Changing an antibody's interface with a DUF427 protein

The target was a small protein containing a DUF427 domain. Its binding site spanned strands and loops, with aromatic side chains lying among charged ones.

Target sequence: MGNKNSRPSAKSGGASMKSASWNGATLASSDKTEVVEGNQYFPPESLKREYLEASTTTSTCPWKGQAHYYNLKVDGKVNKDAAFYYPQPKDAAKQIKDHVAFWKGVTVK

Starting antibody Fv: VH: QVQLVQSGAEVKKPGSSVKVSCKASGGTFSDYAISWVRQAPGQGLEYLGYIFPVNDFRRYNQKFKGRVTITADKSTSTAYMELSSLRSEDTAVYYCARGEAPDPPHHGLEYWGQGTMVTVSS VL: DVVMTQSPLSLPVTLGQPASISCRSSQSLLDDDGDSYPYWFQQRPGQSPRRLIYKASKRDSGVPDRFSGSGSGTDFTLKISRVEAEDVGVYYCMQTYEYDITFGQGTKLEIK

Folding the sequences together gives this model.
């Protein structure tokens, strides 16, 4: 049976507005992000999908599950694999299902 | 291609502090966690903590919380580990290591620095 | 926190013979999908650790196929099918399933 909640818990969604930007474009803006391990995870409805392109890159986290990636495309510039999300997260991370976090030079504030 | 190059050996007295550096090259420094692991002479590996430089998120092994501080300087692609209130049992080789994925605690420590010997003696 | 316990701690082996190292976790490392997440490292004398195996059974690039990992839940094994002289060193298991990383005590492999 084992207790699975020894994982770091997400902080409750912020009361403050968060935004992600890169190369002059706002990629997401929301006051309902989830914070896990320092990453801001944006809800799927907050994404500006015109800037997102599916990537075939995946990676695996032992307790969150398999991450899938997006490339960012803004004004002809591409930032490969700069966004990631968990479409089928494991139980300890179910609160970030389909939420998107950004890295690789994306500004989140 | 990723390289982690650490600062040189140090000899310290009990009660003092040491700060070890780890300069990364061959990749995007700020996007990966840098972890610190130590190894006392003839003994096993012991995890100290990590920093995720992109958001300055830090987590320390509970055993060392209060004595260890891990920092990063993105402009120089360098991480630091500072251990205070040194004791003789802190004599060890200190390694930095980096994983292969964007999320800090899921990295399997794929790349390692060469190690920094810290000797604590009176 | 998760304690990783290795056995044996000292493993003298005849060149060309198999070797087996056990690692047991104090808590299950099995996720809800049946996957397990120990890692195995090799540290040759005087060198930094080198990762051999990730996610219980997957070999890193450049790791010879004589190394294999197996196990699930709480019991994991690293096997070397035919020990070579270059395999001398200390082997560590590690878990990242829990919040903090923890290592086993190490198994010193020697040619007898």
């Amino acid at each position: 049976m084992g207790n699975k909640n020894s994982r770091p818990s997400a902080k409750s969604g912020g009361a403050s507005m968060k935004s992600a930007s890169w190369n002059g474009a706002t990629l997401a803006s929301s006051d309902k992000t989830e914070v896990v391990e320092g990453n801001q995870y944006f809800p799927p409805e907050s994404l500006k999908r015109e800037y997102l392109e599916a990537s075939t890159t995946t990676s695996t986290c032992p307790w969150k599950g398999q991450a899938h990636y997006y490339n960012l495309k803004v004004d002809g510039k591409v930032n490969k694999d700069a966004a990631f999300y968990y479409p089928q997260p494991k139980d300890a991370a179910k609160q970030i299902k389909d939420h998107v976090a950004f890295w690789k030079g994306v500004t989140v504030k | 291609q990723v390289q982690l190059v650490q600062s040189g050996a140090e000899v310290k007295k009990p009660g003092s502090s040491v700060k070890v550096s780890c300069k990364a090259s061959g990749g995007t420094f700020s996007d990966y966690a840098i972890s610190w692991v130590r190894q006392a002479p003839g003994q096993g590996l012991e995890y100290l903590g990590y920093i995720f430089p992109v958001n300055d998120f830090r987590r320390y092994n509970q055993k060392f919380k209060g004595r260890v501080t891990i920092t990063a300087d993105k402009s120089t692609s360098t991480a630091y580990m500072e251990l205070s209130s040194l004791r003789s049992e802190d004599t060890a080789v200190y390694y930095c290591a980096r994983g292969e994925a964007p999320d800090p605690p899921h990295h399997g420590l794929e790349y390692w620095g060469q190690g920094t010997m810290v000797t604590v003696s009176s | 926190d998760v304690v990783m316990t290795q056995s044996p701690l000292s493993l003298p082996v005849t060149l060309g013979q198999p070797a087996s190292i056990s690692c047991r976790s104090s808590q299950s490392l099995l996720d809800d999908d049946g996957d397990s997440y120990p890692y195995w490292f090799q540290q040759r004398p005087g060198q930094s650790p080198r990762r051999l195996i990730y996610k219980a059974s997957k070999r890193d690039s450049g790791v010879p196929d004589r190394f294999s990992g197996s196990g699930s839940g709480t019991d994991f094994t690293l096997k070397i099918s035919r020990v070579e002289a270059e395999d001398v060193g200390v082997y560590y298991c590690m878990q990242t399933y829990e919040y903090d990383i923890t290592f086993g005590q190490g198994t010193k492999l020697e040619i007898k």

All structures and binding effects were computed from modelled interfaces, not measured. Numbering runs sequentially along each chain. Antibody residues carry VH or VL, and unlabelled residues belong to the target.

The first mutant was VH F52R/V54Y, in CDR-H2. The phenylalanine only grazed Glu37 and Asn39, and the valine had no consistent contact. Bearing both substitutions, the antibody was predicted to bind more strongly, and it became the baseline. In a shifted pose, the arginine hydrogen-bonded to the Glu37 backbone, while the tyrosine bonded to Asn39 and rested against Trp103. Polar groups probably suited this polar edge, though neither change was tested alone.

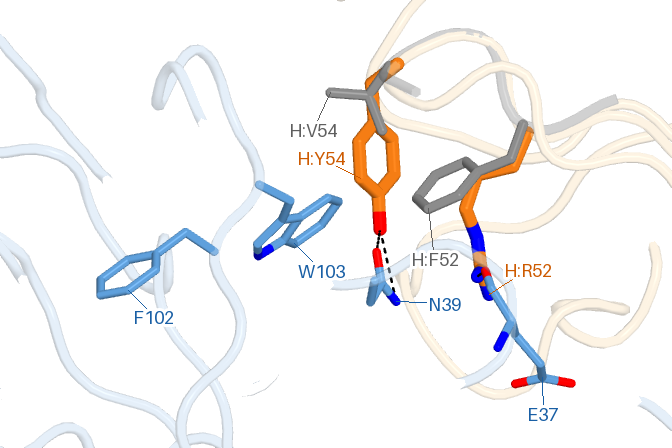
VH F52R/V54Y near Glu37, Asn39 and Trp103, with old side chains gray, new ones orange and target residues blue. These views use one predicted model apiece and draw its polar contacts as dashes; the description keeps to bonds found in a majority of the models.

VH R59G removed a CDR-H2 arginine that made no lasting contact with the target. With it in place, predicted binding stayed about level, and the baseline was kept. Glycine made no contact either. Elsewhere, Glu37 gained a salt bridge to VH Arg52 and lost a hydrogen bond to VL Tyr99, perhaps an even trade.

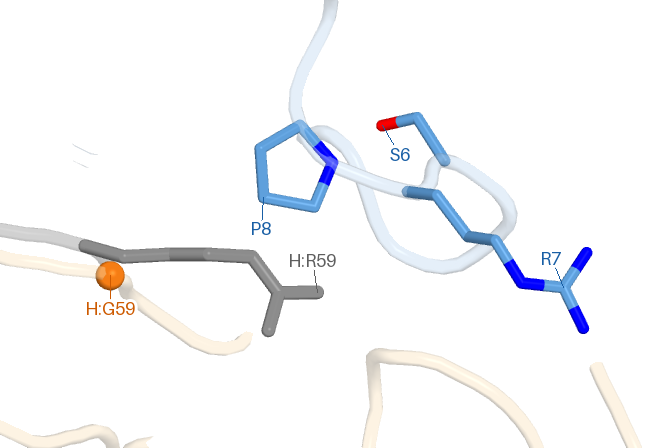
VH R59G with Ser6, Arg7 and Pro8.

VL T96N changed a CDR-L3 threonine that brushed Pro62. Relative to the baseline, it made the modelled interaction much stronger, and it was carried forward. Asparagine still only brushed Pro62, although VH Pro105 now settled against Cys61. An effect on loop shape was possible, but the contacts did not explain so large a gain.

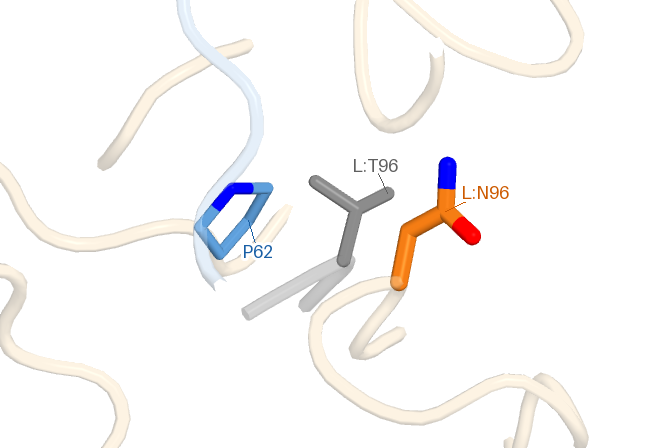
VL T96N beside Pro62.

VH D31A shortened a CDR-H1 aspartate that lay against Trp103 and Lys104. Predicted affinity decreased sharply from the baseline. Alanine kept the tryptophan contact but lost the lysine, suggesting that an acidic side chain was valuable beside that positive charge.

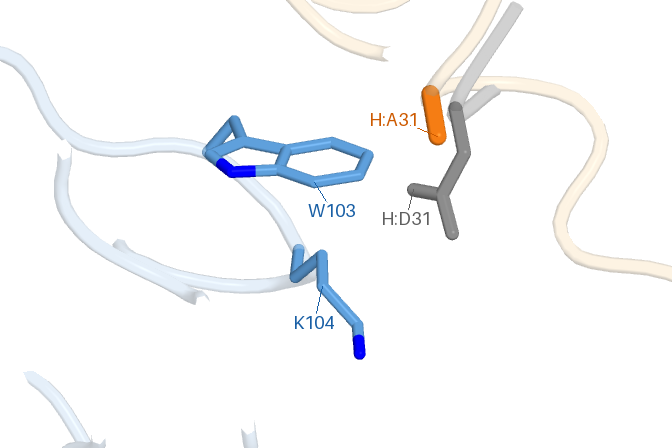
VH D31A beside Trp103 and Lys104.

VL Y97V replaced a CDR-L3 tyrosine resting on Pro62. For this mutant, computed association was strongly disfavored relative to the baseline. Valine still touched Pro62, so the quality of the contact may have mattered: an aromatic ring offers proline a broad, flat face that a short, branched side chain lacks.

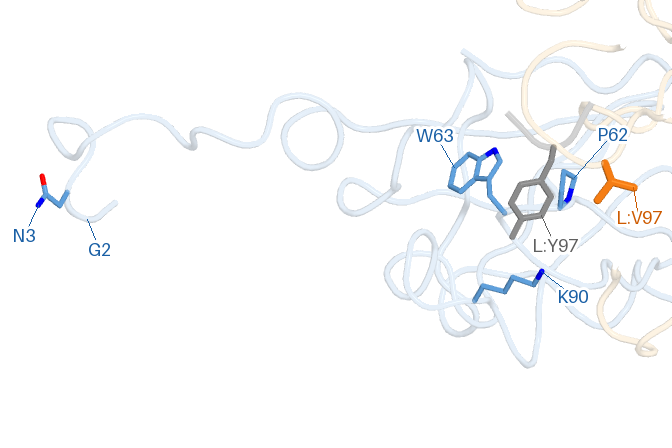
VL Y97V with Pro62, Trp63 and Lys90.

VH R59Q/VL Y97T changed both the arginine without a steady partner and the tyrosine on Pro62. Bearing the pair, the antibody was predicted to bind far less strongly. Glutamine found no partner, threonine only skimmed Pro62 and Trp63, and the pose moved. Earlier mutants at these positions pointed to the lost ring as the likelier cause, though this pair could not separate the effects.

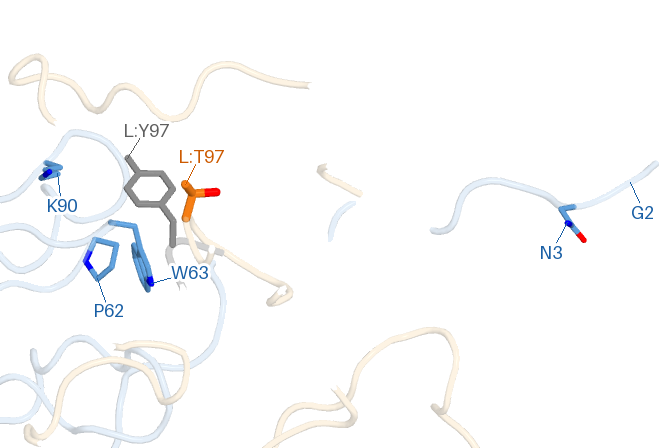
VL Y97T with Pro62, Trp63 and Lys90.

VH D31Q/VL D32E altered two aspartates, the first against Trp103 and Lys104, the second, in CDR-L1, against Lys90. With both changes in place, predicted binding fell. Glutamine kept both contacts but carried no charge, while glutamate left Lys90 and sat near Asp91. Lost attraction, added repulsion or both could have been responsible.

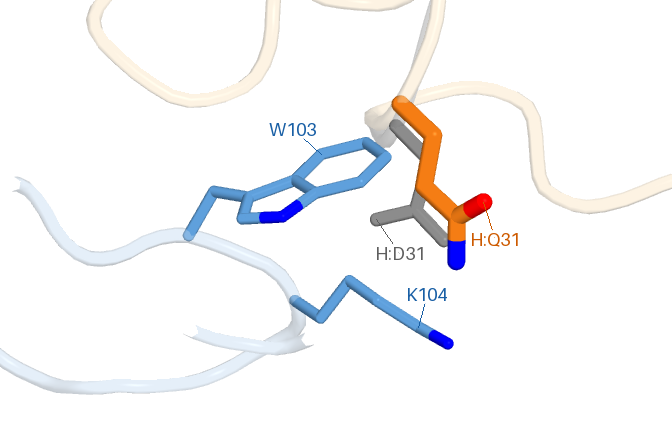
VH D31Q beside Trp103 and Lys104.

VH N55I replaced a CDR-H2 asparagine that lay against Gly38 and hydrogen-bonded to Asn39 and the backbone of Glu37 and Gly38. The change made the modelled interaction much weaker than the baseline's. Isoleucine retained only the Gly38 packing, and neighboring VH Tyr54 lost its hold on Asn39 and Trp103. The amide's hydrogen bonds probably positioned this whole stretch of loop.

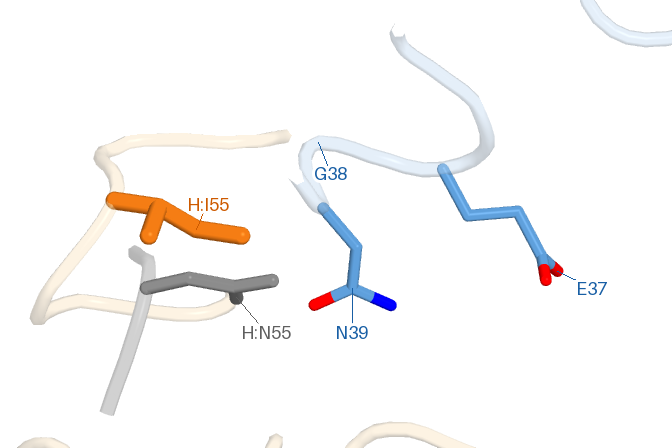
VH N55I beside Glu37, Gly38 and Asn39.

VL Q27N shortened a CDR-L1 glutamine with no regular target contact. Predicted affinity was roughly maintained, and the baseline stood. Asparagine also went without a partner, as might be expected of a conservative change outside the interface.

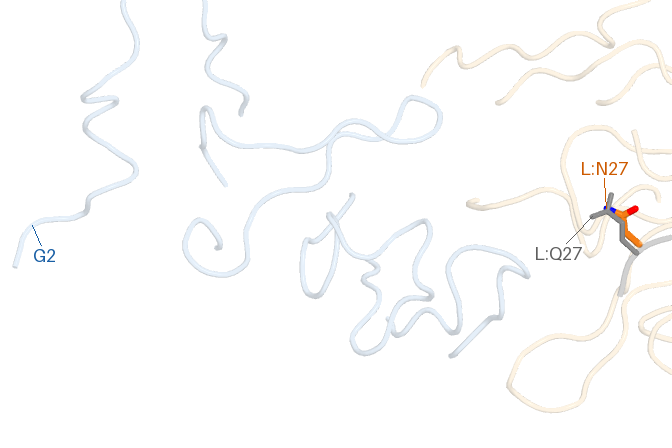
VL Q27N with Gly2.

VH Y54R exchanged the tyrosine that hydrogen-bonded to Asn39 and pressed against both it and Trp103. For this mutant, modelled association was disfavored relative to the baseline. Arginine preserved the Asn39 bond and added one to the Phe102 backbone, but these apparently did not make up for the ring's lost packing.

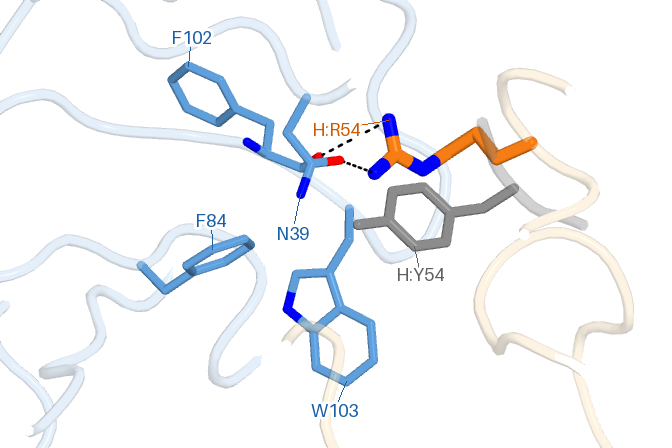
VH Y54R with Asn39, Phe102 and Trp103.

VL D32W put tryptophan in place of the aspartate touching Lys90. With this change, predicted binding fell. The ring lay against Gln66 and Lys90, but the pose shifted and VL Tyr99 lost its hydrogen bond to Glu37. The bulk may have disturbed the fit, or the negative charge near the lysine may have been missed.

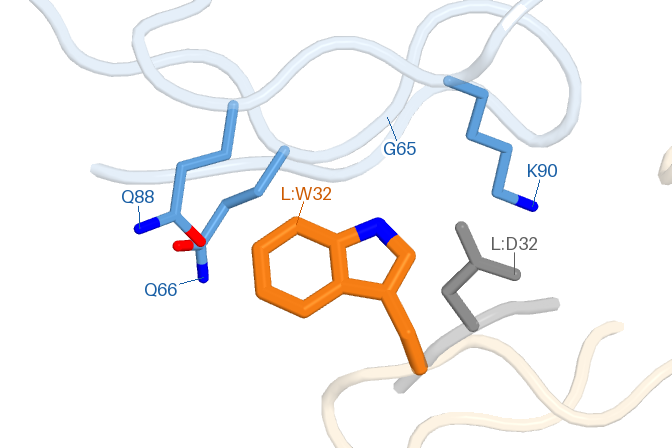
VL D32W with Gln66 and Lys90.

VH Y54F removed just the hydroxyl from the tyrosine that engaged Asn39 and Trp103. Relative to the baseline, it made the computed interaction far weaker. Phenylalanine lost both the hydrogen bond and the packing, merely grazing Asn39 and Phe102. The hydroxyl probably held the ring in position, which would also explain why arginine, still bonded to Asn39, had cost less.

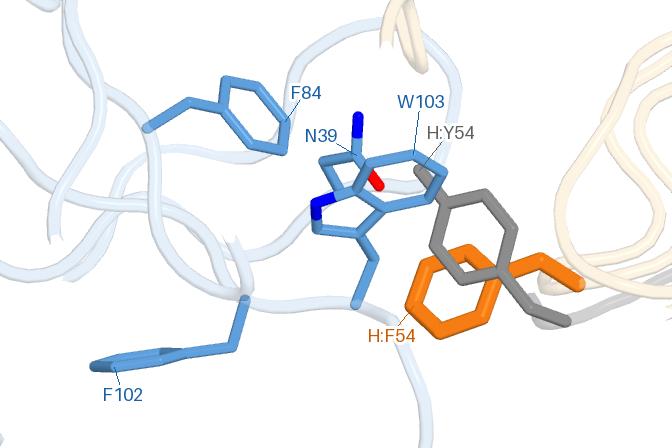
VH Y54F with Asn39, Phe102 and Trp103.

VH D103F changed a CDR-H3 aspartate that formed a salt bridge with Lys64, hydrogen-bonded to Tyr86 and touched Phe84, while sitting near the like-charged Glu37. Predicted affinity decreased against the baseline. Phenylalanine nestled against Ser59, Tyr69 and Phe84, but the lost polar bonds seemed to outweigh both that packing and any relief from repulsion.

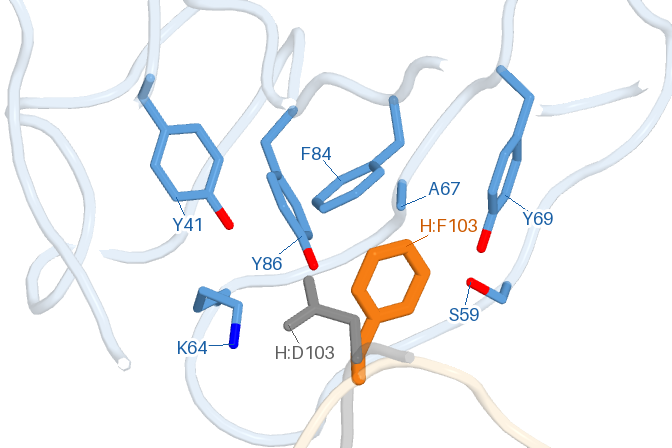
VH D103F with Ser59, Lys64, Tyr69, Phe84 and Tyr86.

VL Y97M substituted methionine for the tyrosine on Pro62. The mutant's computed association was less favorable than the baseline's. Methionine kept the proline contact and cost less than valine had, perhaps because a long, flexible chain imitated the ring more closely.

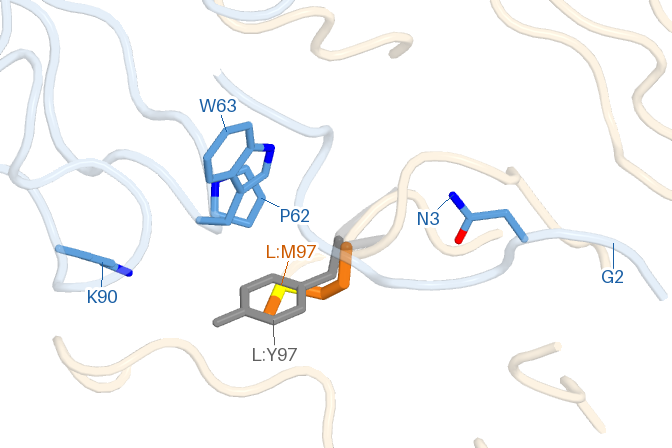
VL Y97M with Pro62, Trp63 and Lys90.

VH P105S replaced a CDR-H3 proline lying against Cys61 and Pro62. Bearing this substitution, the antibody was predicted to bind more strongly, and it became the baseline. Serine kept the Cys61 contact and hydrogen-bonded to Tyr86. The pose shifted, bringing VH Pro104 onto Tyr69 and Phe84 and giving VH Asp31 a salt bridge with Lys104, while other contacts went, including the bond from VH Arg52 to Glu37. The new hydroxyl and a freer backbone may both have helped.

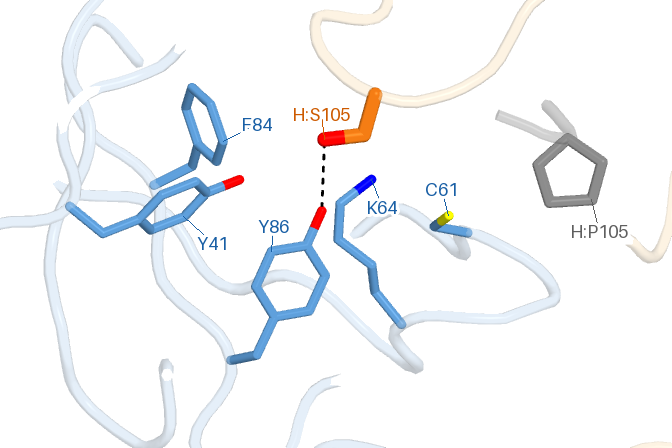
VH P105S with Cys61, Phe84 and Tyr86, the old antibody overlaid on the new pose.

VL Y97E placed glutamate where tyrosine met Pro62. With it in place, predicted binding fell below the new baseline. Glutamate touched Pro62 and formed a salt bridge with Lys90, yet this apparently could not replace the aromatic ring.

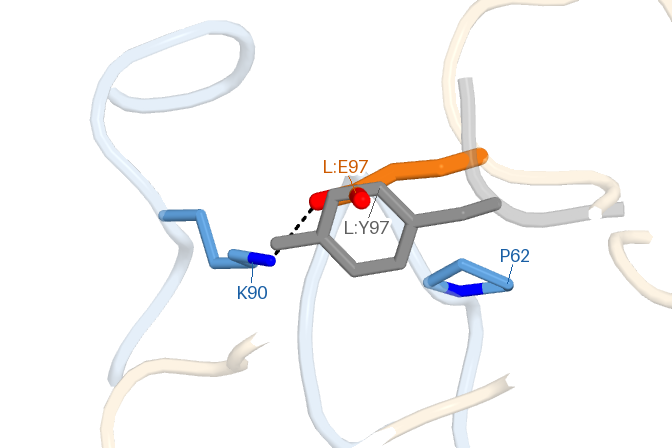
VL Y97E beside Pro62 and Lys90.

The best design overall combined VH F52R/V54Y/P105S with VL T96N. It was predicted to bind far better than the starting antibody, and its interface was modelled with confidence.

Final sequence: VH: QVQLVQSGAEVKKPGSSVKVSCKASGGTFSDYAISWVRQAPGQGLEYLGYIRPYNDFRRYNQKFKGRVTITADKSTSTAYMELSSLRSEDTAVYYCARGEAPDPSHHGLEYWGQGTMVTVSS VL: DVVMTQSPLSLPVTLGQPASISCRSSQSLLDDDGDSYPYWFQQRPGQSPRRLIYKASKRDSGVPDRFSGSGSGTDFTLKISRVEAEDVGVYYCMQNYEYDITFGQGTKLEIK

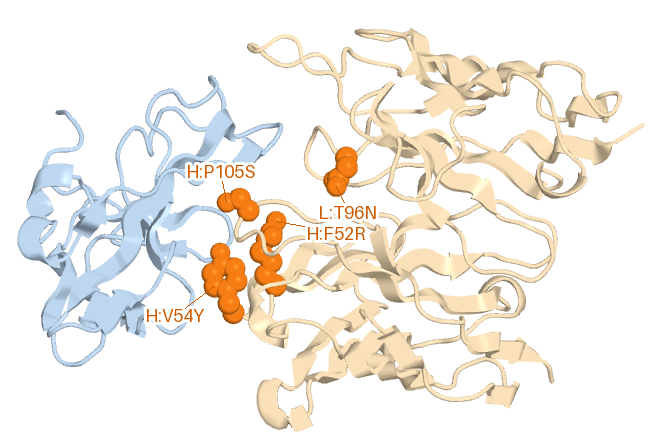
The final complex, with the target pale blue, the antibody pale orange and side chains differing from the start as orange spheres.

Taken together, the predictions favored hydrogen-bonding side chains along the target's Glu37 to Asn39 stretch. That meant asparagine at VH 55 and tyrosine at VH 54, whose ring also reached Trp103, with VH Phe57 packing alongside. They favored aspartate at VH 31 facing Lys104, while VL Asp31 paired similarly with Lys90. Against Pro62 they preferred tyrosine at VL 97, accompanied by the rings of VL Tyr37 and VH His106. In CDR-H3, a small polar serine at VH 105 reached Tyr86 as VH Pro104 covered Tyr69, Phe84 and Trp103. Asparagine at VL 96 was strongly favored for reasons that remained unclear.

The predictions argued against stripping the polar groups from VH 31, 54 or 55, giving up the ring at VL 97, or putting tryptophan at VL 32. They also disfavored phenylalanine at VH 103, although that was tested before the last shift in pose. New contacts often failed to repay the loss of a side chain already well matched to its patch of the target.